# Designing a minibinder against an *Escherichia coli* 3'-5' exonuclease

An exposed strand poses a particular chemical problem: its backbone needs hydrogen-bond partners, while the side chains around it mix greasy surface with charge. The chosen site on this *Escherichia coli* 3'-5' exonuclease has such strands beside a helix, and a 64-residue minibinder must accommodate them all. All structures and binding outcomes here come from computation, not from experiment.

Target sequence: MIDIETLDNKPTAAIVSIAAAFFDPRTGEIGSTDYILVDFADAQGEGATIGADTIKWWMKQNSCARHEIISAIGLPLAASLDRLNDFCNFCDDPEDLKIWARGTDFDLTVIYHSMRLTRISPVWNFWNVRDVRTVAEIALTICGHSSMRTVLEHPHHAMTDVINQIARLSDDIKNISAVHADKVNHDSPEK

Starting binder: MYRRYTYRLPPGVSRVFFVVYGDAAIVVVRFEDGVLVIVEVPTPGKSDEEIVREAERRARELLQ

Modelled complex:
Amino acid sequence: MIDIETLDNKPTAAIVSIAAAFFDPRTGEIGSTDYILVDFADAQGEGATIGADTIKWWMKQNSCARHEIISAIGLPLAASLDRLNDFCNFCDDPEDLKIWARGTDFDLTVIYHSMRLTRISPVWNFWNVRDVRTVAEIALTICGHSSMRTVLEHPHHAMTDVINQIARLSDDIKNISAVHADKVNHDSPEK
Amino acid sequence: MYRRYTYRLPPGVSRVFFVVYGDAAIVVVRFEDGVLVIVEVPTPGKSDEEIVREAERRARELLQ
């Protein structure tokens, strides 16, 4: 699971932070985690964009959220992306590596743009990208399961968002699996 | 570091787990009614039980 925070709402956005976690989609158990702060001034120098509306939005956040982006000296963009790749490079066969995100059309597009700026290739195959939203749609429309209600103390922290997305995804998968198991085992044992 | 807390769950709580990173834990508190609250608790000088009790207190405040 990957989530990012950014300083723009465009595919060219400068990344502020990257959170990543290995997890079991069926149980929601979390393995290794990494939280990478990015030097967004370096990212801008590489060609990433910073949007005025997004800056204004960050200025309106609480002191904890502002402190995250102000106080930390992040890694240069290239080093941040190399660290993400090193974290993700767990599988001997890249085909076994699955990448999850919520709204992959933004998060992964931004990551890929930053990787192009720095001439870094992702260690995962693009066809192994999965969107949490697709599973939630299937759970709702096919299985009648609404996504788990979650309340976040820090809704704009990438690691908190990763953990939330894992919890919601694994709950949706468990409900889909329970519907399948009930259908397969539906022989009316109470008869 | 991921940890599932299974010992003496607070009343009305069905599951607790947390991920430790740096000097903080991101704590997931699942209540028996199905709502899930995610909070951040400082870890220095705290046992796992103290982390869970602080997380529960913060979670209940957020639900008010």

Binder strand 4 pairs with the target backbone at R149, V151 and E153. Strands 1 and 2 face the target stretch from E29 to Y35, strand 3 meets the target helix at M159 and I163, and the binder's helix lies over V151 and E153. Each round edits the parent, the best design so far.

## Strand 4 and the neighbouring strands

Round 1 makes R30Y + E40F. Binder R30 lies against target M148 and forms a salt bridge with D171, while binder E40 touches target H154 and hydrogen-bonds to E153 through its backbone. The pair is predicted to boost binding and becomes the parent. Y30 finds no lasting contact, but F40 keeps the old ones and adds target H157. An aromatic ring plausibly suits these histidines better than a carboxylate near E153, although either edit could be responsible.

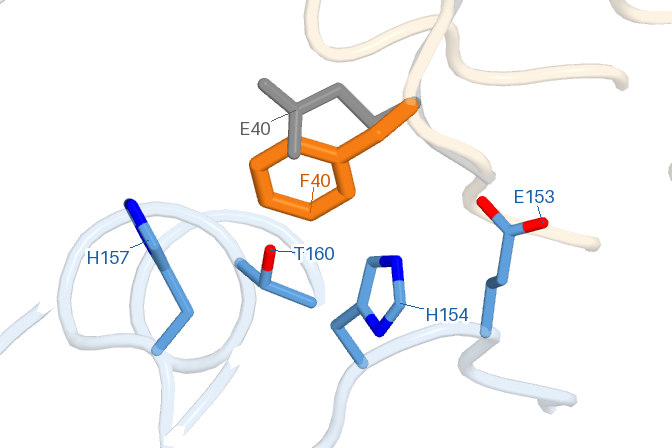
E40F beside target E153, H154, H157 and T160, with the old side chain gray, the new one orange and target residues blue. These views use one predicted model apiece and draw its polar contacts as dashes; the text counts only contacts that most of the models share.

In round 2, Y21E + V37S replaces binder residues resting on target Y35 and V151, respectively. The result is inferior by the score and is dropped. E21 stays against Y35 and gains a hydrogen bond to target T33, but S37 only grazes V151. Lost nonpolar contact may outweigh the new bond.

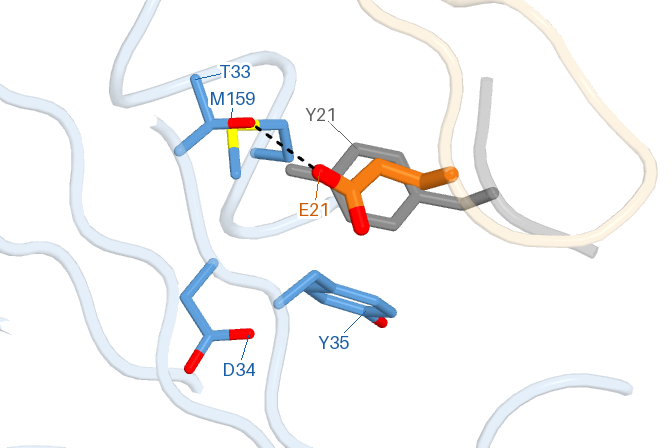
Y21E with target T33, D34, Y35 and M159.

Round 3 tries I38G + V39K. Binder I38 hydrogen-bonds through its backbone to target V151 and E153 and nestles among L152, T160, I163 and N164; binder V39 touches E153. Predicted binding falls sharply, and the parent stands. The model cannot place this binder reliably. Glycine would be expected to leave a cavity and loosen the strand, though the lysine may contribute.

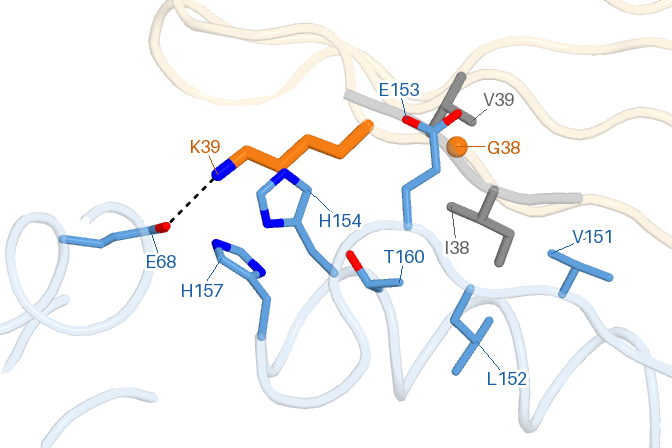
I38G + V39K with target E68, V151, L152, E153, H154, H157 and T160.

## Polar positions around the rim

Y21Q + R58H, in round 4, alters the binder's contact with target Y35 and the salt bridge from its helix to target E153. The combination is predicted to be neutral and is not adopted. Q21 still lies on Y35, whereas H58 scarcely reaches E153, suggesting that the bridge is dispensable in this setting.

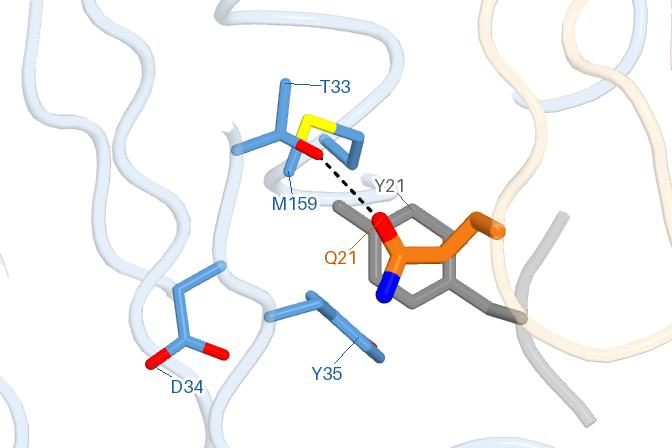
Y21Q near target T33, D34, Y35 and M159.

Round 5 combines R15V + R58Q. Binder R15 only brushes target E29, and R58 bridges to E153. The edits are predicted to diminish binding and are discarded. V15 has no stable partner, Q58 hardly meets E153, and binder V39 loses touch with it too. Since round 4 tolerates losing the bridge, that loss alone is an incomplete explanation.

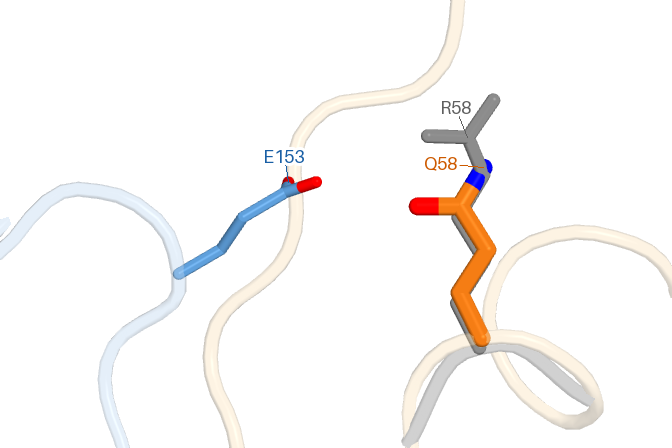
R58Q beside target E153.

Round 6 introduces M1G + R15E, where the old binder residues make glancing contacts with target T33 and E29, respectively. The score is essentially unmoved, so the parent remains. Neither new residue engages the target steadily, which suggests that these contacts contribute little.

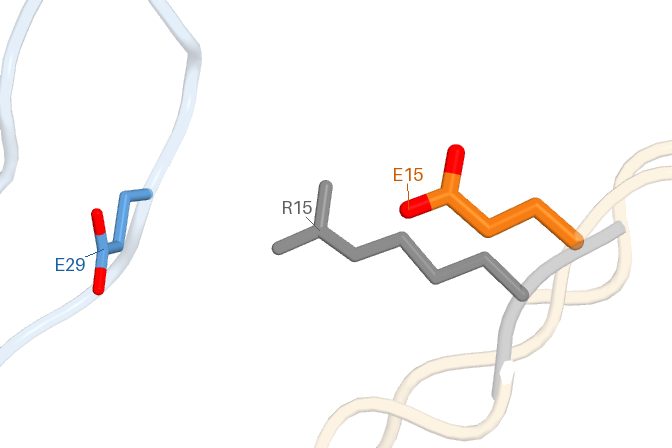
R15E beside target E29.

Round 7 tests R4Y + F40Y. Binder R4 forms a salt bridge with target E29, and F40 lies against H154 and H157. The pair is predicted to be harmless but no improvement, and is left behind. Y4 leans on E29 and hydrogen-bonds to the backbone of target I30; Y40 adds hydrogen bonds to H157 and T160. These bonds may merely repay the lost bridge and the water they displace.

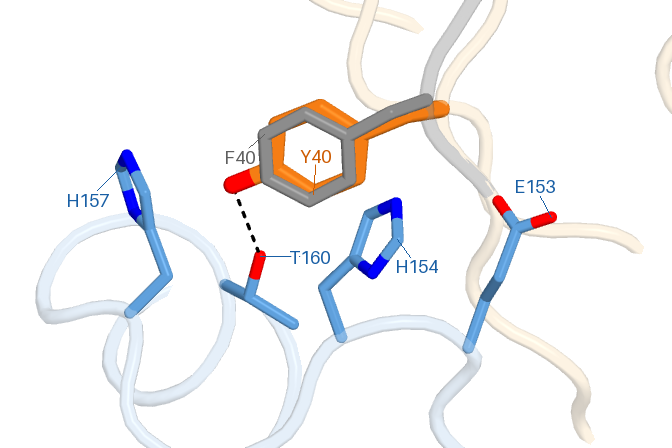
F40Y among target E153, H154, H157 and T160.

## The paired strand and its side chains

Round 8 makes Y21Q + L36A. Binder Y21 rests on target Y35, while L36 contacts target M148 and T150 and pairs with the backbone of R149 and V151. This design is superior by the score and becomes the parent. Q21 retains Y35, and A36 gives up only T150. Elsewhere, binder Y2 reaches target E29 and binder V19 reaches target I30. The smaller alanine may let the sheet settle differently. Y21Q brings no net gain in round 4, which hints at L36A, but neither edit is tested alone.

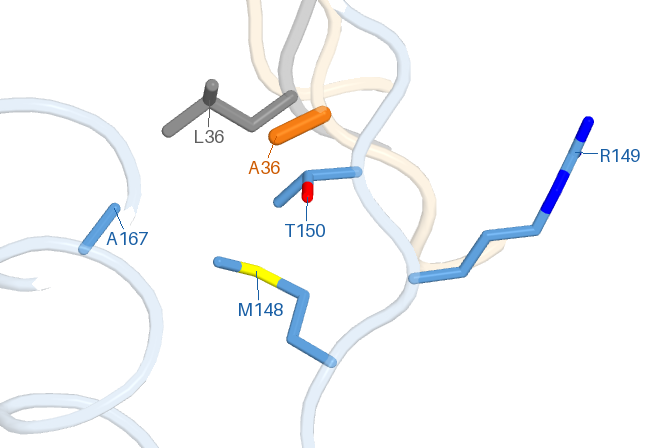
L36A with target M148, R149, T150 and A167.

Round 9 applies I38L + L62P. In this parent, binder I38 sits against target L152, I163 and N164, and binder L62 against E153. The edits are predicted to be deleterious and are not kept. L38 preserves the backbone pairing and adds target T160, but P62 has no steady contact, and binder V19 leaves target I30. Proline probably disturbs the helix, and leucine may suit a strand less well than isoleucine.

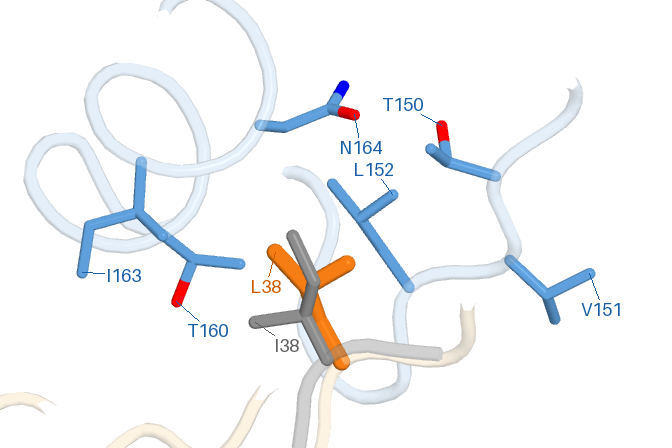
I38L among target T150, V151, L152, T160, I163 and N164.

In round 10, V37Y + I38S changes the binder valine on target V151 and the isoleucine lodged between L152 and the target helix. The design is far inferior by the score, leaving the parent in place. No dependable arrangement of the complex emerges. As in round 3, shrinking residue 38 probably empties a nonpolar space, although a bulky Y37 could also interfere.

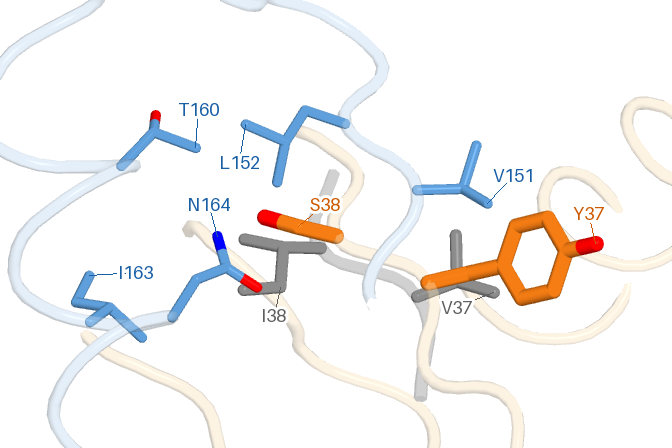
V37Y + I38S with target V151, L152, T160, I163 and N164.

Round 11 uses I38Y + F40Y, changing that same isoleucine and the binder ring on target H154 and H157. The pair is predicted to be very harmful and is set aside. Y38 keeps the backbone bonds and also touches target T150 and T160, but Y40 loses H157 and binder A36 loses M148. Because F40Y is tolerated in round 7, albeit in another context, crowding by Y38 is the likelier cause.

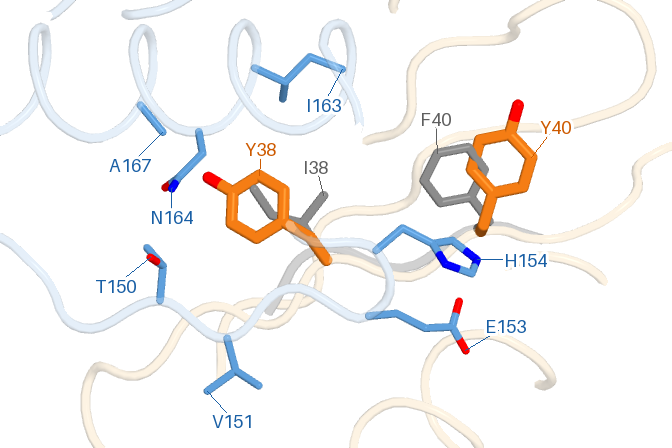
I38Y + F40Y with target T150, V151, E153, H154, I163, N164 and A167.

Round 12 brings V35R + A36S. Binder V35 lies on target R149, while A36 touches M148 and pairs with R149 and V151. Binding is predicted to diminish, so the parent is retained. R35 only skims M148, and S36 gains a hydrogen bond to target T150 but loses the backbone bond to R149. Binder I38 also leaves target I163. The strand pairing may fray, perhaps because one arginine is brought near another.

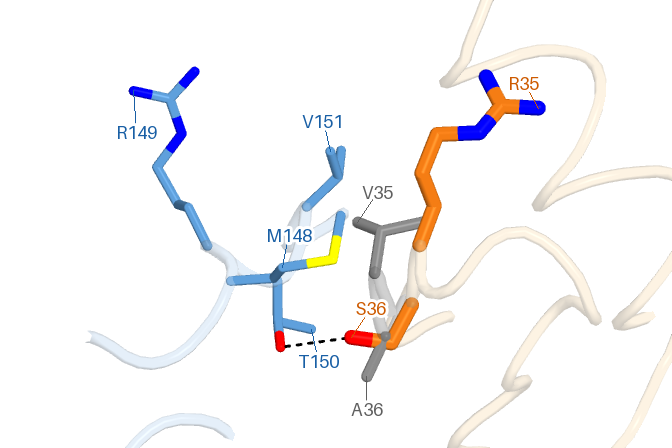
V35R + A36S with target M148, R149, T150 and V151.

## The binder helix and the target's T27–G31 stretch

Round 13 examines R15N + L62K. Binder R15 now hydrogen-bonds to the backbone of target T27, close to the like charge of K174, and L62 rests on E153. The combination is predicted to be harmful and goes no further. N15 lacks a stable contact, while K62 touches E153 without forming a salt bridge. The lost T27 bond or the lost leucine surface could explain the decline.

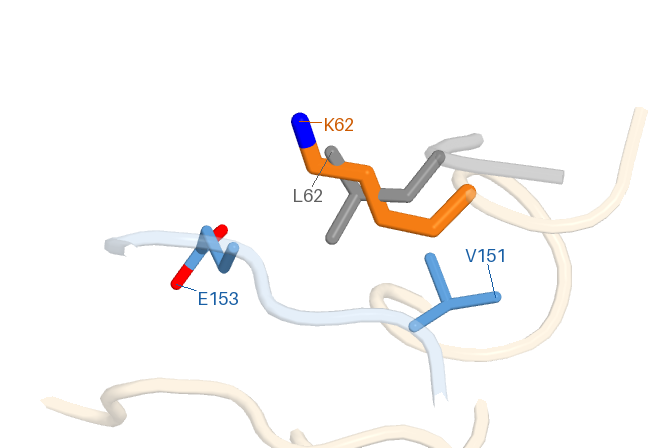
L62K beside target V151 and E153.

Round 14 pairs Y2I + L62D. Binder Y2 contacts target E29 and I30, and L62 contacts E153. The edits are predicted to be strongly deleterious and are abandoned. I2 shifts to target I30 and G31, binder V19 loses I30, and D62 sets a negative charge beside E153. Repulsion there is a likely contributor.

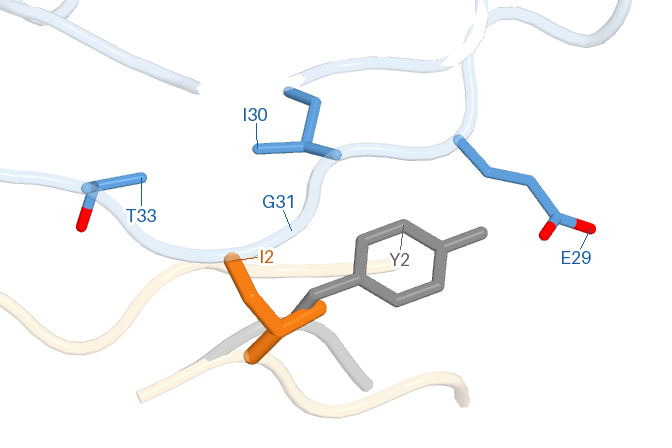
Y2I with target E29, I30, G31 and T33.

Round 15 makes F17Q + R58K. Binder F17 lies on target I30, and R58 bridges to E153. The pair is predicted to be beneficial and is carried forward. Q17 keeps the I30 contact and hydrogen-bonds to the backbone of target G28 and I30, while K58 preserves the bridge. Binder V28 gains target I163 and binder Y30 gains A167; Y2 trades E29 for G31, and A36 loses M148. Glutamine's amide plausibly satisfies exposed loop backbone as phenylalanine cannot, though its effect is not separated from the lysine's.

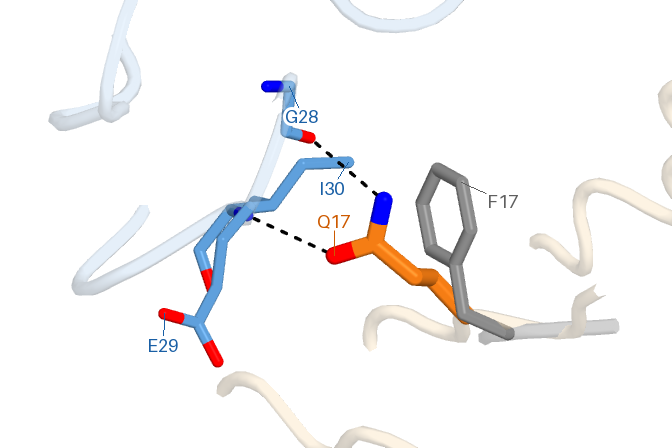
F17Q beside target G28, E29 and I30.

## The complete interface

The best design overall is that of round 15, carrying F17Q + Y21Q + R30Y + L36A + E40F + R58K. It is far superior to the start by the score, and its interface is modelled with confidence.

Final binder: MYRRYTYRLPPGVSRVQFVVQGDAAIVVVYFEDGVAVIVFVPTPGKSDEEIVREAERKARELLQ

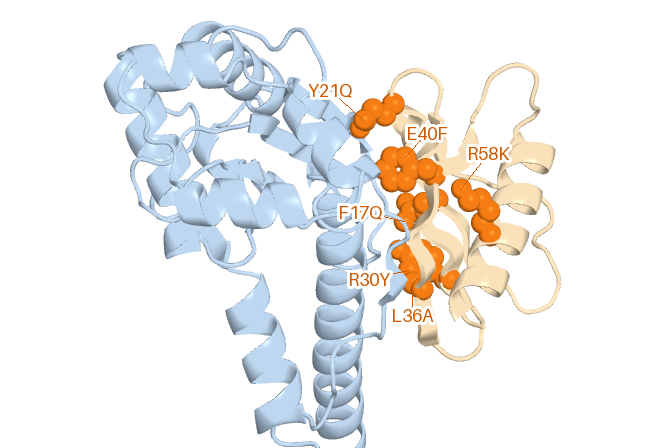
The final complex, with the target pale blue, the binder pale orange and side chains that differ from the start as orange spheres.

The predictions favor a binder strand paired with the target backbone at R149, V151 and E153, with isoleucine at binder position 38 fitted among target L152, T160, I163 and N164. Around it they favor small nonpolar residues at binder positions 35 to 37 and an aromatic ring at 40 against target H154 and H157. On the neighbouring strands, the preferred design has glutamine at 17 for the target loop backbone and nonpolar V19, I26 and V28 against target I163. Near target E153 it has leucine at 62 and lysine at 58, although that salt bridge appears negotiable.

With the caveat that every edit is tested as part of a pair, the predictions argue against tiny or bulky residues at binder position 38, serine or arginine in place of the small nonpolar residues at 35 to 37, and proline or charge at 62, especially an acid facing target E153.